Q: The target is a CARD domain-containing protein from Mytilus, possibly just one domain of it: MLHTHQIQLQKNYMMFVHGVDCKTDIADHLYQSDVLSTDEKEEICNSALTELESNRILYHILFWKGEDAYTHLLEALKHGEYQDVATEMEKTELSDQEIQLCQIGKYNKV

The starting binder is a nanobody: DVQLQESGGGLVQAGGSLRLSCAASGSILNFVEVGWWRQAPGKEREFVARIEGFFLTELADSVKGRFTISIDSAENTLALQMNRLKPEDTAVYYCFAERATKYWGQGTQVTVSS

Here is the predicted structure of the unmutated complex.
Amino acid sequence: MLHTHQIQLQKNYMMFVHGVDCKTDIADHLYQSDVLSTDEKEEICNSALTELESNRILYHILFWKGEDAYTHLLEALKHGEYQDVATEMEKTELSDQEIQLCQIGKYNKV
Amino acid sequence: DVQLQESGGGLVQAGGSLRLSCAASGSILNFVEVGWWRQAPGKEREFVARIEGFFLTELADSVKGRFTISIDSAENTLALQMNRLKPEDTAVYYCFAERATKYWGQGTQVTVSS
């Protein structure tokens, strides 16, 4: 996930982890899009987990995924009838300082 | 399978400082929550501090303004900086980490003398 997308996701953490049920259409969409591995999908969809527990795990998995992961997450939210959540996440703005730090981090791959 | 190991405990005078560290056998960044709990003799284990979602920190009211929790991803450790220590801070301090399962360290003793 790009640093800019990581900041957008962090700014919406409470809305995302408390506002969705990721165990169904969202997890299936992310698996079909190759964002989630089989093991990751099984972990998230474990019936012993609450929705909140599953959403927190998904948040942590997505943070380290490729640069397309945030776009696929937004598509999955729209498909799963969470258009309002996807809209809030898409319109989340970064400060000029946050944008500058992301650009530095983007060029300083370690 | 996940191992958590605390360090940095010891004896310190009231008003002093200590820094606890917790090393994890897996990546500390894979946990949805990491934190510190403590247990004084004859008392139940109580919450001290946690980090959730990499950034969302919470401290118990009794330690706010004195303690700071942080992740050092380069060292793969969770830290608790404890300042202005009081005798009531005397306890065994436990590292905590959670994903689908909850993991606890073995604890490190902190003793604050007056």

Where does it sit?

A: On a largely helical surface that includes the target's Tyr13, Glu43, Arg56 and His60, numbering each chain sequentially rather than by an antibody scheme. All structures and binding effects here are computed predictions, not laboratory measurements.

Q: How does the opening round go, with F31L in the binder's CDR1?

A: It is predicted to be advantageous and becomes the reference, the design that changes are made on and compared with. The backbone of Phe31 hydrogen-bonds to target His60, whereas Leu31 only grazes that residue. The contacts do not explain the gain.

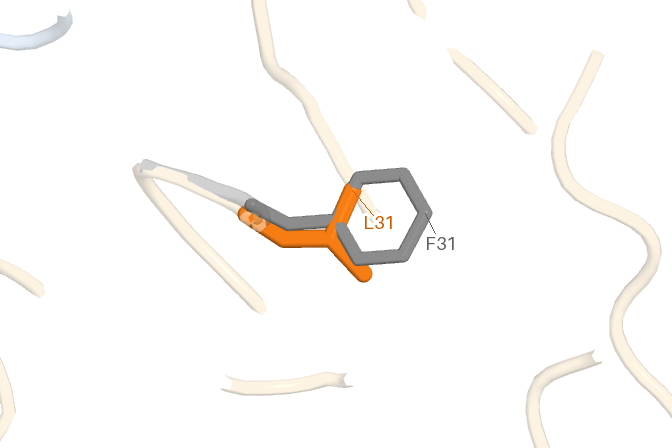
F31L, with the old side chain gray and the new one orange; target residues, blue in close-ups, are too distant to appear here. Here and below, any dashes link polar atoms that lie close in one sampled model; the text counts only contacts that most of the models share.

Q: What about V32L+F55W?

A: The pair underperforms badly in silico. In the reference, binder Val32 nestles against target Arg56, Ile57 and His60, while Phe55 in CDR2 rests on target Gln10 and Tyr13. The variant cannot be placed reliably. Both replacements are larger and may crowd the interface, but neither can be singled out.

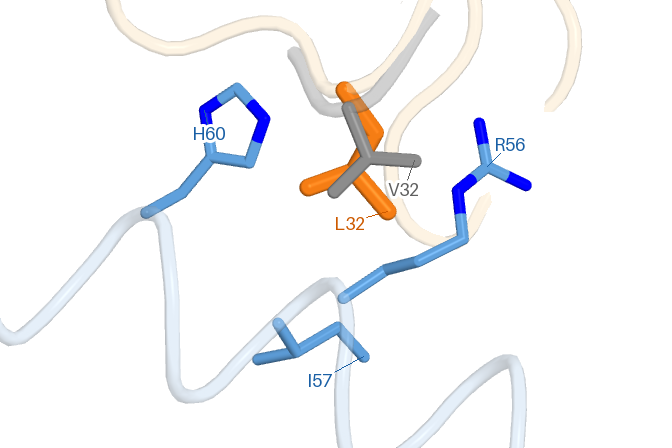
V32L beside target Arg56, Ile57 and His60.

Q: And L29A+E98Q?

A: This variant is predicted to bind more weakly. In CDR1, Ala29 keeps the leucine's backbone hydrogen bond to target His60 and its contact with target Trp64. In CDR3, Gln98 removes a negative charge near target Glu53, which it scarcely touches. That relief looks helpful, so the contacts leave the loss unexplained.

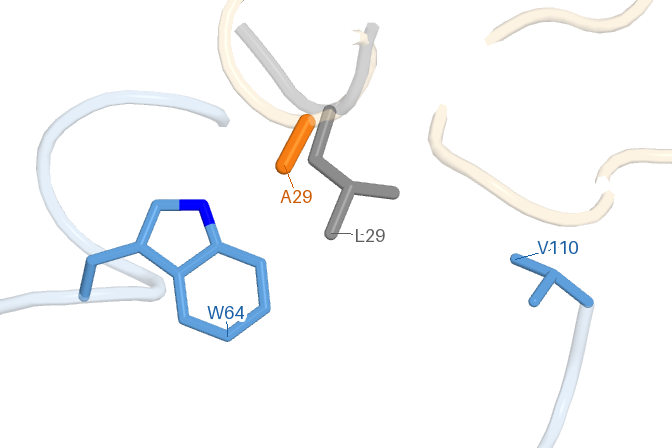
L29A with target Trp64 and Val110.

Q: What does L31H+L56N do?

A: It is predicted to be severely damaging. Binder Leu31 only skims target His60, but Leu56 in CDR2 leans on target Tyr13. The variant has no dependable placement. Polar asparagine may suit that aromatic ring less well than leucine, although the histidine could also be responsible.

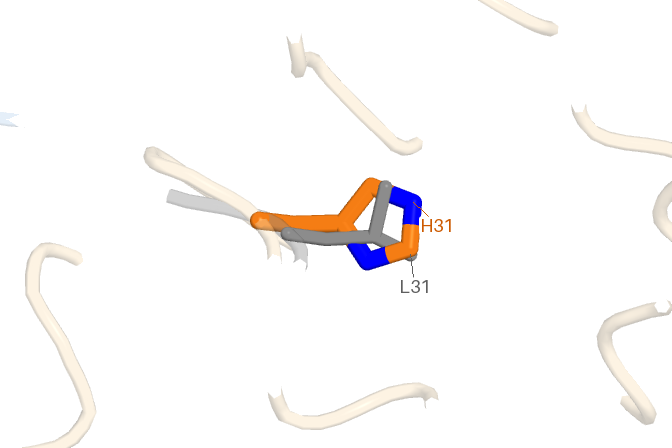
L31H laid onto the earlier design's pose, with no target residue near enough to draw.

Q: How does E33I fare in CDR1?

A: It outperforms the reference in silico and is carried forward with Leu31. Binder Glu33 forms a salt bridge with target Arg56, while Ile33 hardly reaches it, and binder Arg50 now lies near that same positive charge. Both shifts look unfavorable, so the benefit may come from something else, such as loop shape.

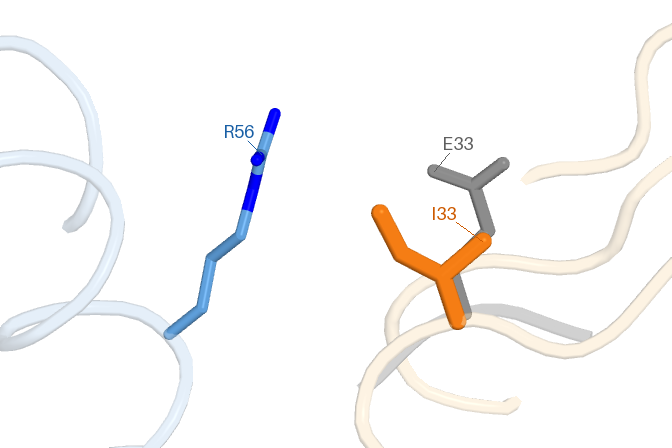
E33I next to target Arg56.

Q: What happens with R99N in CDR3?

A: Predicted binding is far weaker. Binder Arg99 makes a salt bridge with target Glu43 and lies against target Ile57; with Asn99, the complex is uncertain. Asparagine is short and neutral, so it probably lacks both the reach and the charge to pair with that glutamate.

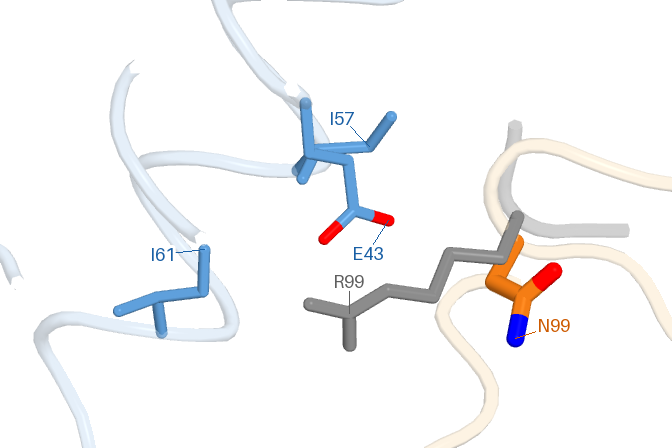
R99N with target Glu43, Ile57 and Ile61.

Q: And the round with L31P+T101L?

A: It underperforms by a wide margin in silico. Pro31 brushes target His60 as leucine does, and CDR3 position 101 has no lasting target contact before or after. Elsewhere, binder Leu56 gains contact with target Tyr13, while binder Leu29 comes away from target Trp64. Proline may distort CDR1, but its effect is not isolated.

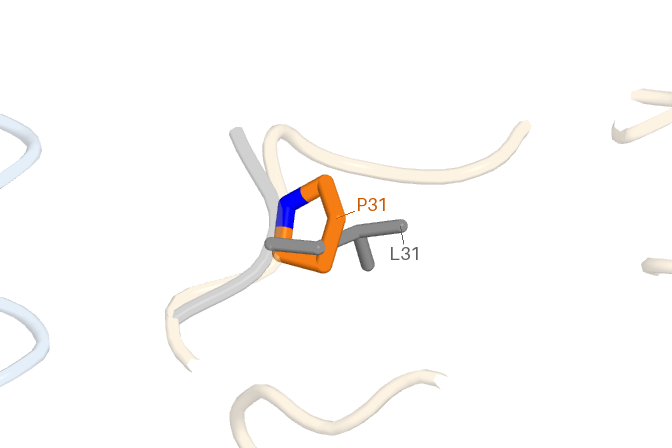
L31P, with no target residue close enough to show.

Q: What comes of I51K+F54P in CDR2?

A: The pair is predicted to bind more tightly, and joins Leu31 and Ile33 in the reference. Ile51 has no steady target contact, and Lys51 just reaches target Val110. Phe54 lies against target Tyr59, His60, Phe63 and Trp64; Pro54 keeps the Phe63 contact and adds a backbone hydrogen bond to target Gln10.

The neighbors adjust too. Binder Phe55 gains target Tyr59 and Phe63, and binder Leu56 settles on target Tyr13. In exchange, the binder loses Leu29's packing with Trp64, Glu52's packing with Arg56 and Gly53's backbone hydrogen bond to Tyr59. The smaller proline may make room for Phe55 among the aromatic rings, but the credit belongs to the pair.

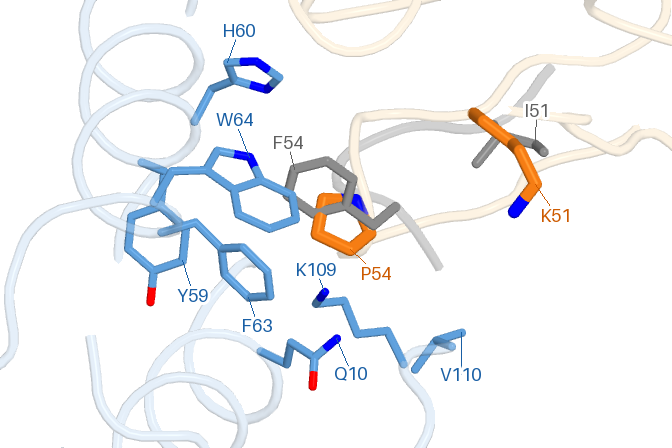
I51K+F54P amid target residues including Gln10, Tyr59, Phe63 and Val110.

Q: How about F55I?

A: That is predicted to be highly damaging. Binder Phe55 fits against target Gln10, Tyr13, Tyr59 and Phe63, whereas Ile55 merely skims Gln10 and Tyr13. Binder Pro54 now rests on Gln10 and Tyr59 but loses its hydrogen bond, and binder Glu52 regains packing with target Arg56. A short, branched side chain apparently cannot replace a flat ring in this aromatic patch.

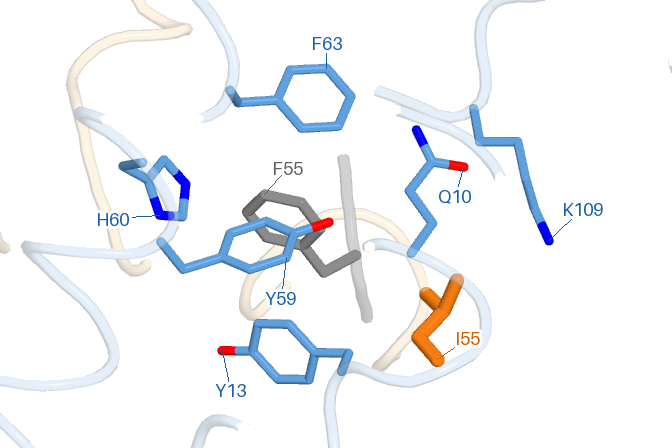
F55I among target residues including Gln10, Tyr13, Tyr59 and Phe63.

Q: What is the result of L31M+P54K?

A: In silico, it greatly underperforms the reference. Binder Leu31 has only slight contact with target His60, while Pro54 engages target Gln10 and Phe63. No trustworthy pose emerges for the variant. Flexible lysine may relax a loop shape that proline holds, though methionine's share is unknown.

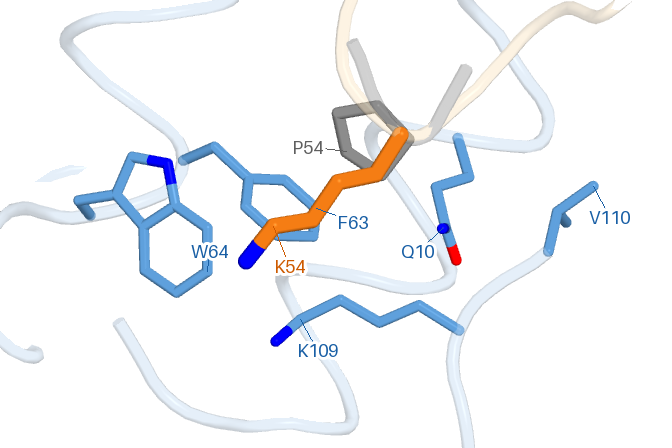
P54K laid onto the earlier design's pose, near target residues including Gln10, Phe63 and Trp64.

Q: And I33L?

A: Much weaker binding is predicted. In the current reference, binder Ile33 sits against target Arg56, but the leucine variant cannot be positioned with confidence. These side chains are hydrophobic isomers, which suggests that shape matters, perhaps isoleucine's branch next to the backbone. The original glutamate also lacks that branch.

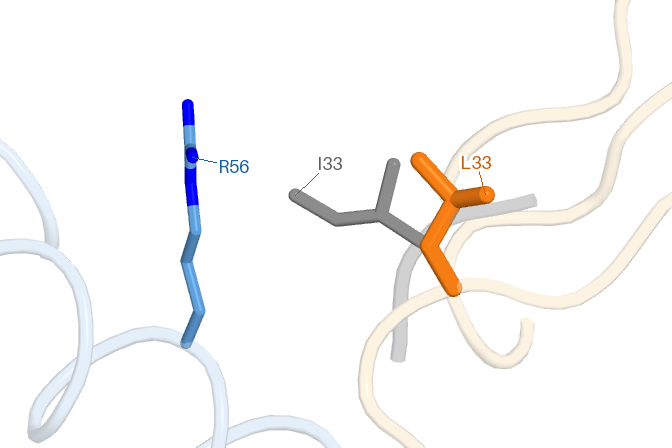
I33L beside target Arg56.

Q: What does L31F, restoring the starting residue, do?

A: It is predicted to be very damaging. Either side chain only grazes target His60, and binder Arg99 even gains packing against target Glu43. The contacts offer no explanation, but the result agrees with the opening round in favoring leucine over phenylalanine.

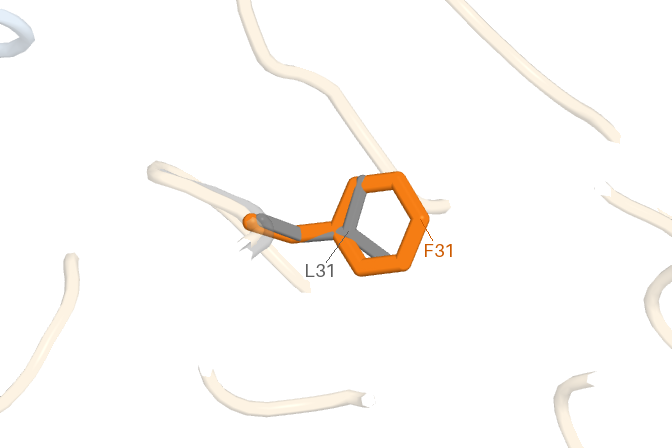
L31F, with no target residue within drawing distance.

Q: How does R99V turn out?

A: It underperforms heavily in silico. Binder Arg99 pairs with target Glu43, and the valine variant has no reliable pose. With polar asparagine and hydrophobic valine both faring poorly, the long, positively charged side chain is probably what counts.

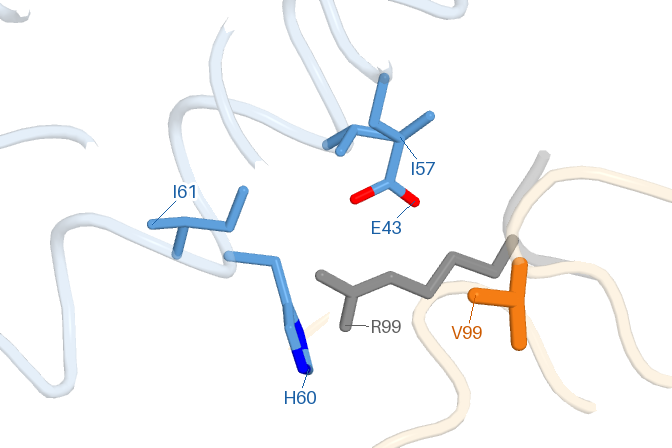
R99V laid onto the earlier design's pose, with target Glu43, Ile57, His60 and Ile61.

Q: What about I33E+A100R?

A: This combination is predicted to bind far more weakly. Glu33 trades isoleucine's packing against target Arg56 for a salt bridge. In CDR3, Ala100 lightly touches target Glu43, Leu49 and Ile57, while Arg100 lies against Glu43 and forms a salt bridge with it. Binder Leu56 also loses target Tyr13. Giving up Ile33 plausibly contributes, given the earlier rounds there; either way, added salt bridges do not guarantee a better design.

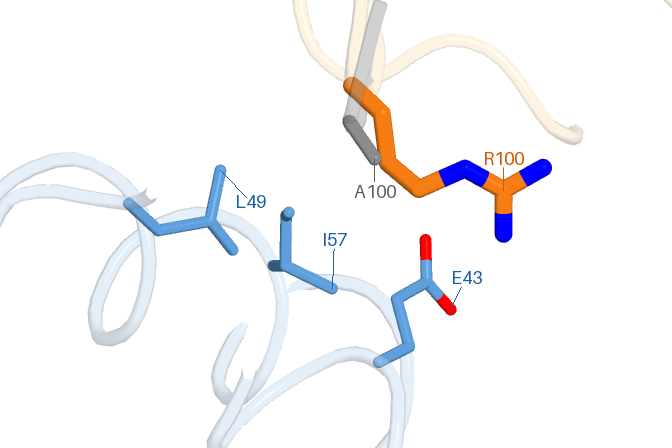
A100R with target Glu43, Leu49 and Ile57.

Q: And L56V?

A: It underperforms the reference in silico. Both leucine and valine contact target Tyr13, so no partner is lost. The shorter valine may simply cover the ring less well.

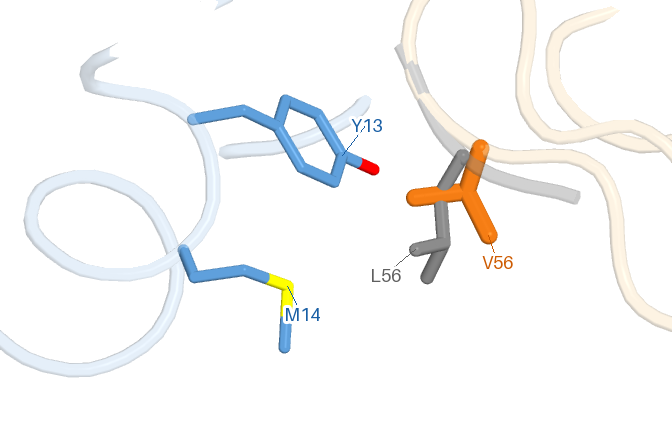
L56V beside target Tyr13 and Met14.

Q: What happens with E52M in CDR2?

A: The change is predicted to be strongly damaging. Binder Glu52 rests against target Tyr13, hydrogen-bonds to it and forms a salt bridge with target Arg56. With Met52, the binder's position is uncertain. Methionine has similar length but no carboxylate, so the polar interactions are the likely loss.

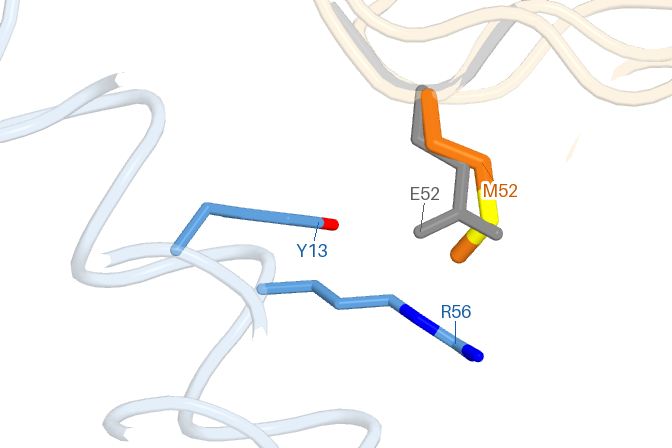
E52M laid onto the earlier design's pose, with target Tyr13 and Arg56.

Q: How does L29W+F55I fare?

A: It is predicted to bind much more weakly. Binder Leu29 hydrogen-bonds through its backbone to target His60, and binder Phe55 occupies the aromatic patch; the variant yields no convincing complex. F55I alone is already very costly, so this says little about tryptophan at position 29.

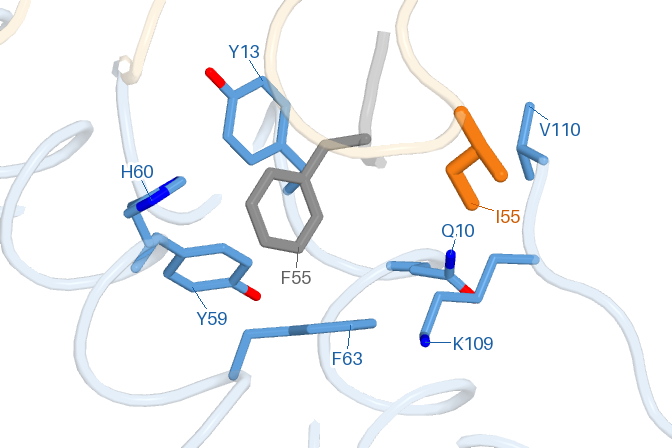
F55I laid onto the earlier design's pose, near target residues including Gln10, Tyr13, Tyr59 and Phe63.

Q: Which design is best overall?

A: The one carrying F31L+E33I+I51K+F54P, which far outperforms the start in silico and has a confidently predicted interface: DVQLQESGGGLVQAGGSLRLSCAASGSILNLVIVGWWRQAPGKEREFVARKEGPFLTELADSVKGRFTISIDSAENTLALQMNRLKPEDTAVYYCFAERATKYWGQGTQVTVSS

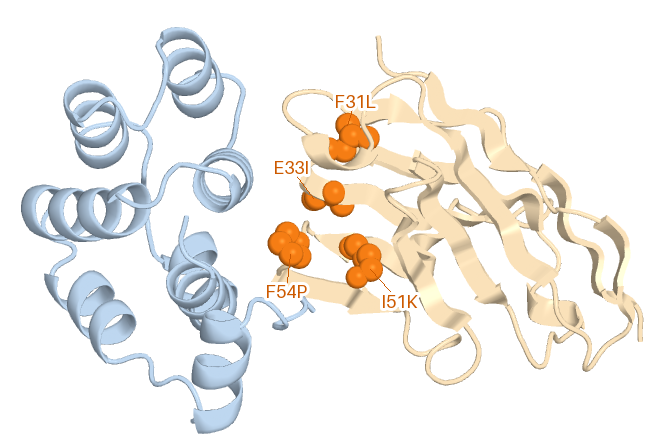
The whole final complex, with the target pale blue, the binder pale orange and side chains that differ from the start as orange spheres.

Q: What does this target want from a binder?

A: The predictions favor a CDR2 that combines aromatic packing with a polar anchor. That means Phe55 against target Gln10, Tyr13, Tyr59 and Phe63, acidic Glu52 linking target Tyr13 and Arg56, and Leu56 covering Tyr13. Pro54, favored together with Lys51, meets target Gln10 and Phe63. In CDR3, they favor long, positive Arg99 opposite target Glu43.

In CDR1, they favor aliphatic side chains of particular shapes: Val32 against target Arg56, Ile57 and His60, Ile33 against Arg56, and Leu31 despite its minimal contact. Binder Leu29 adds a backbone hydrogen bond to His60.

They argue against removing the charge at binder position 52 or 99, losing the ring at 55, or restoring phenylalanine at 31. Even conservative swaps at 33 and 56 are predicted to weaken binding, and an extra salt bridge is a poor reason to give up a side chain that fits.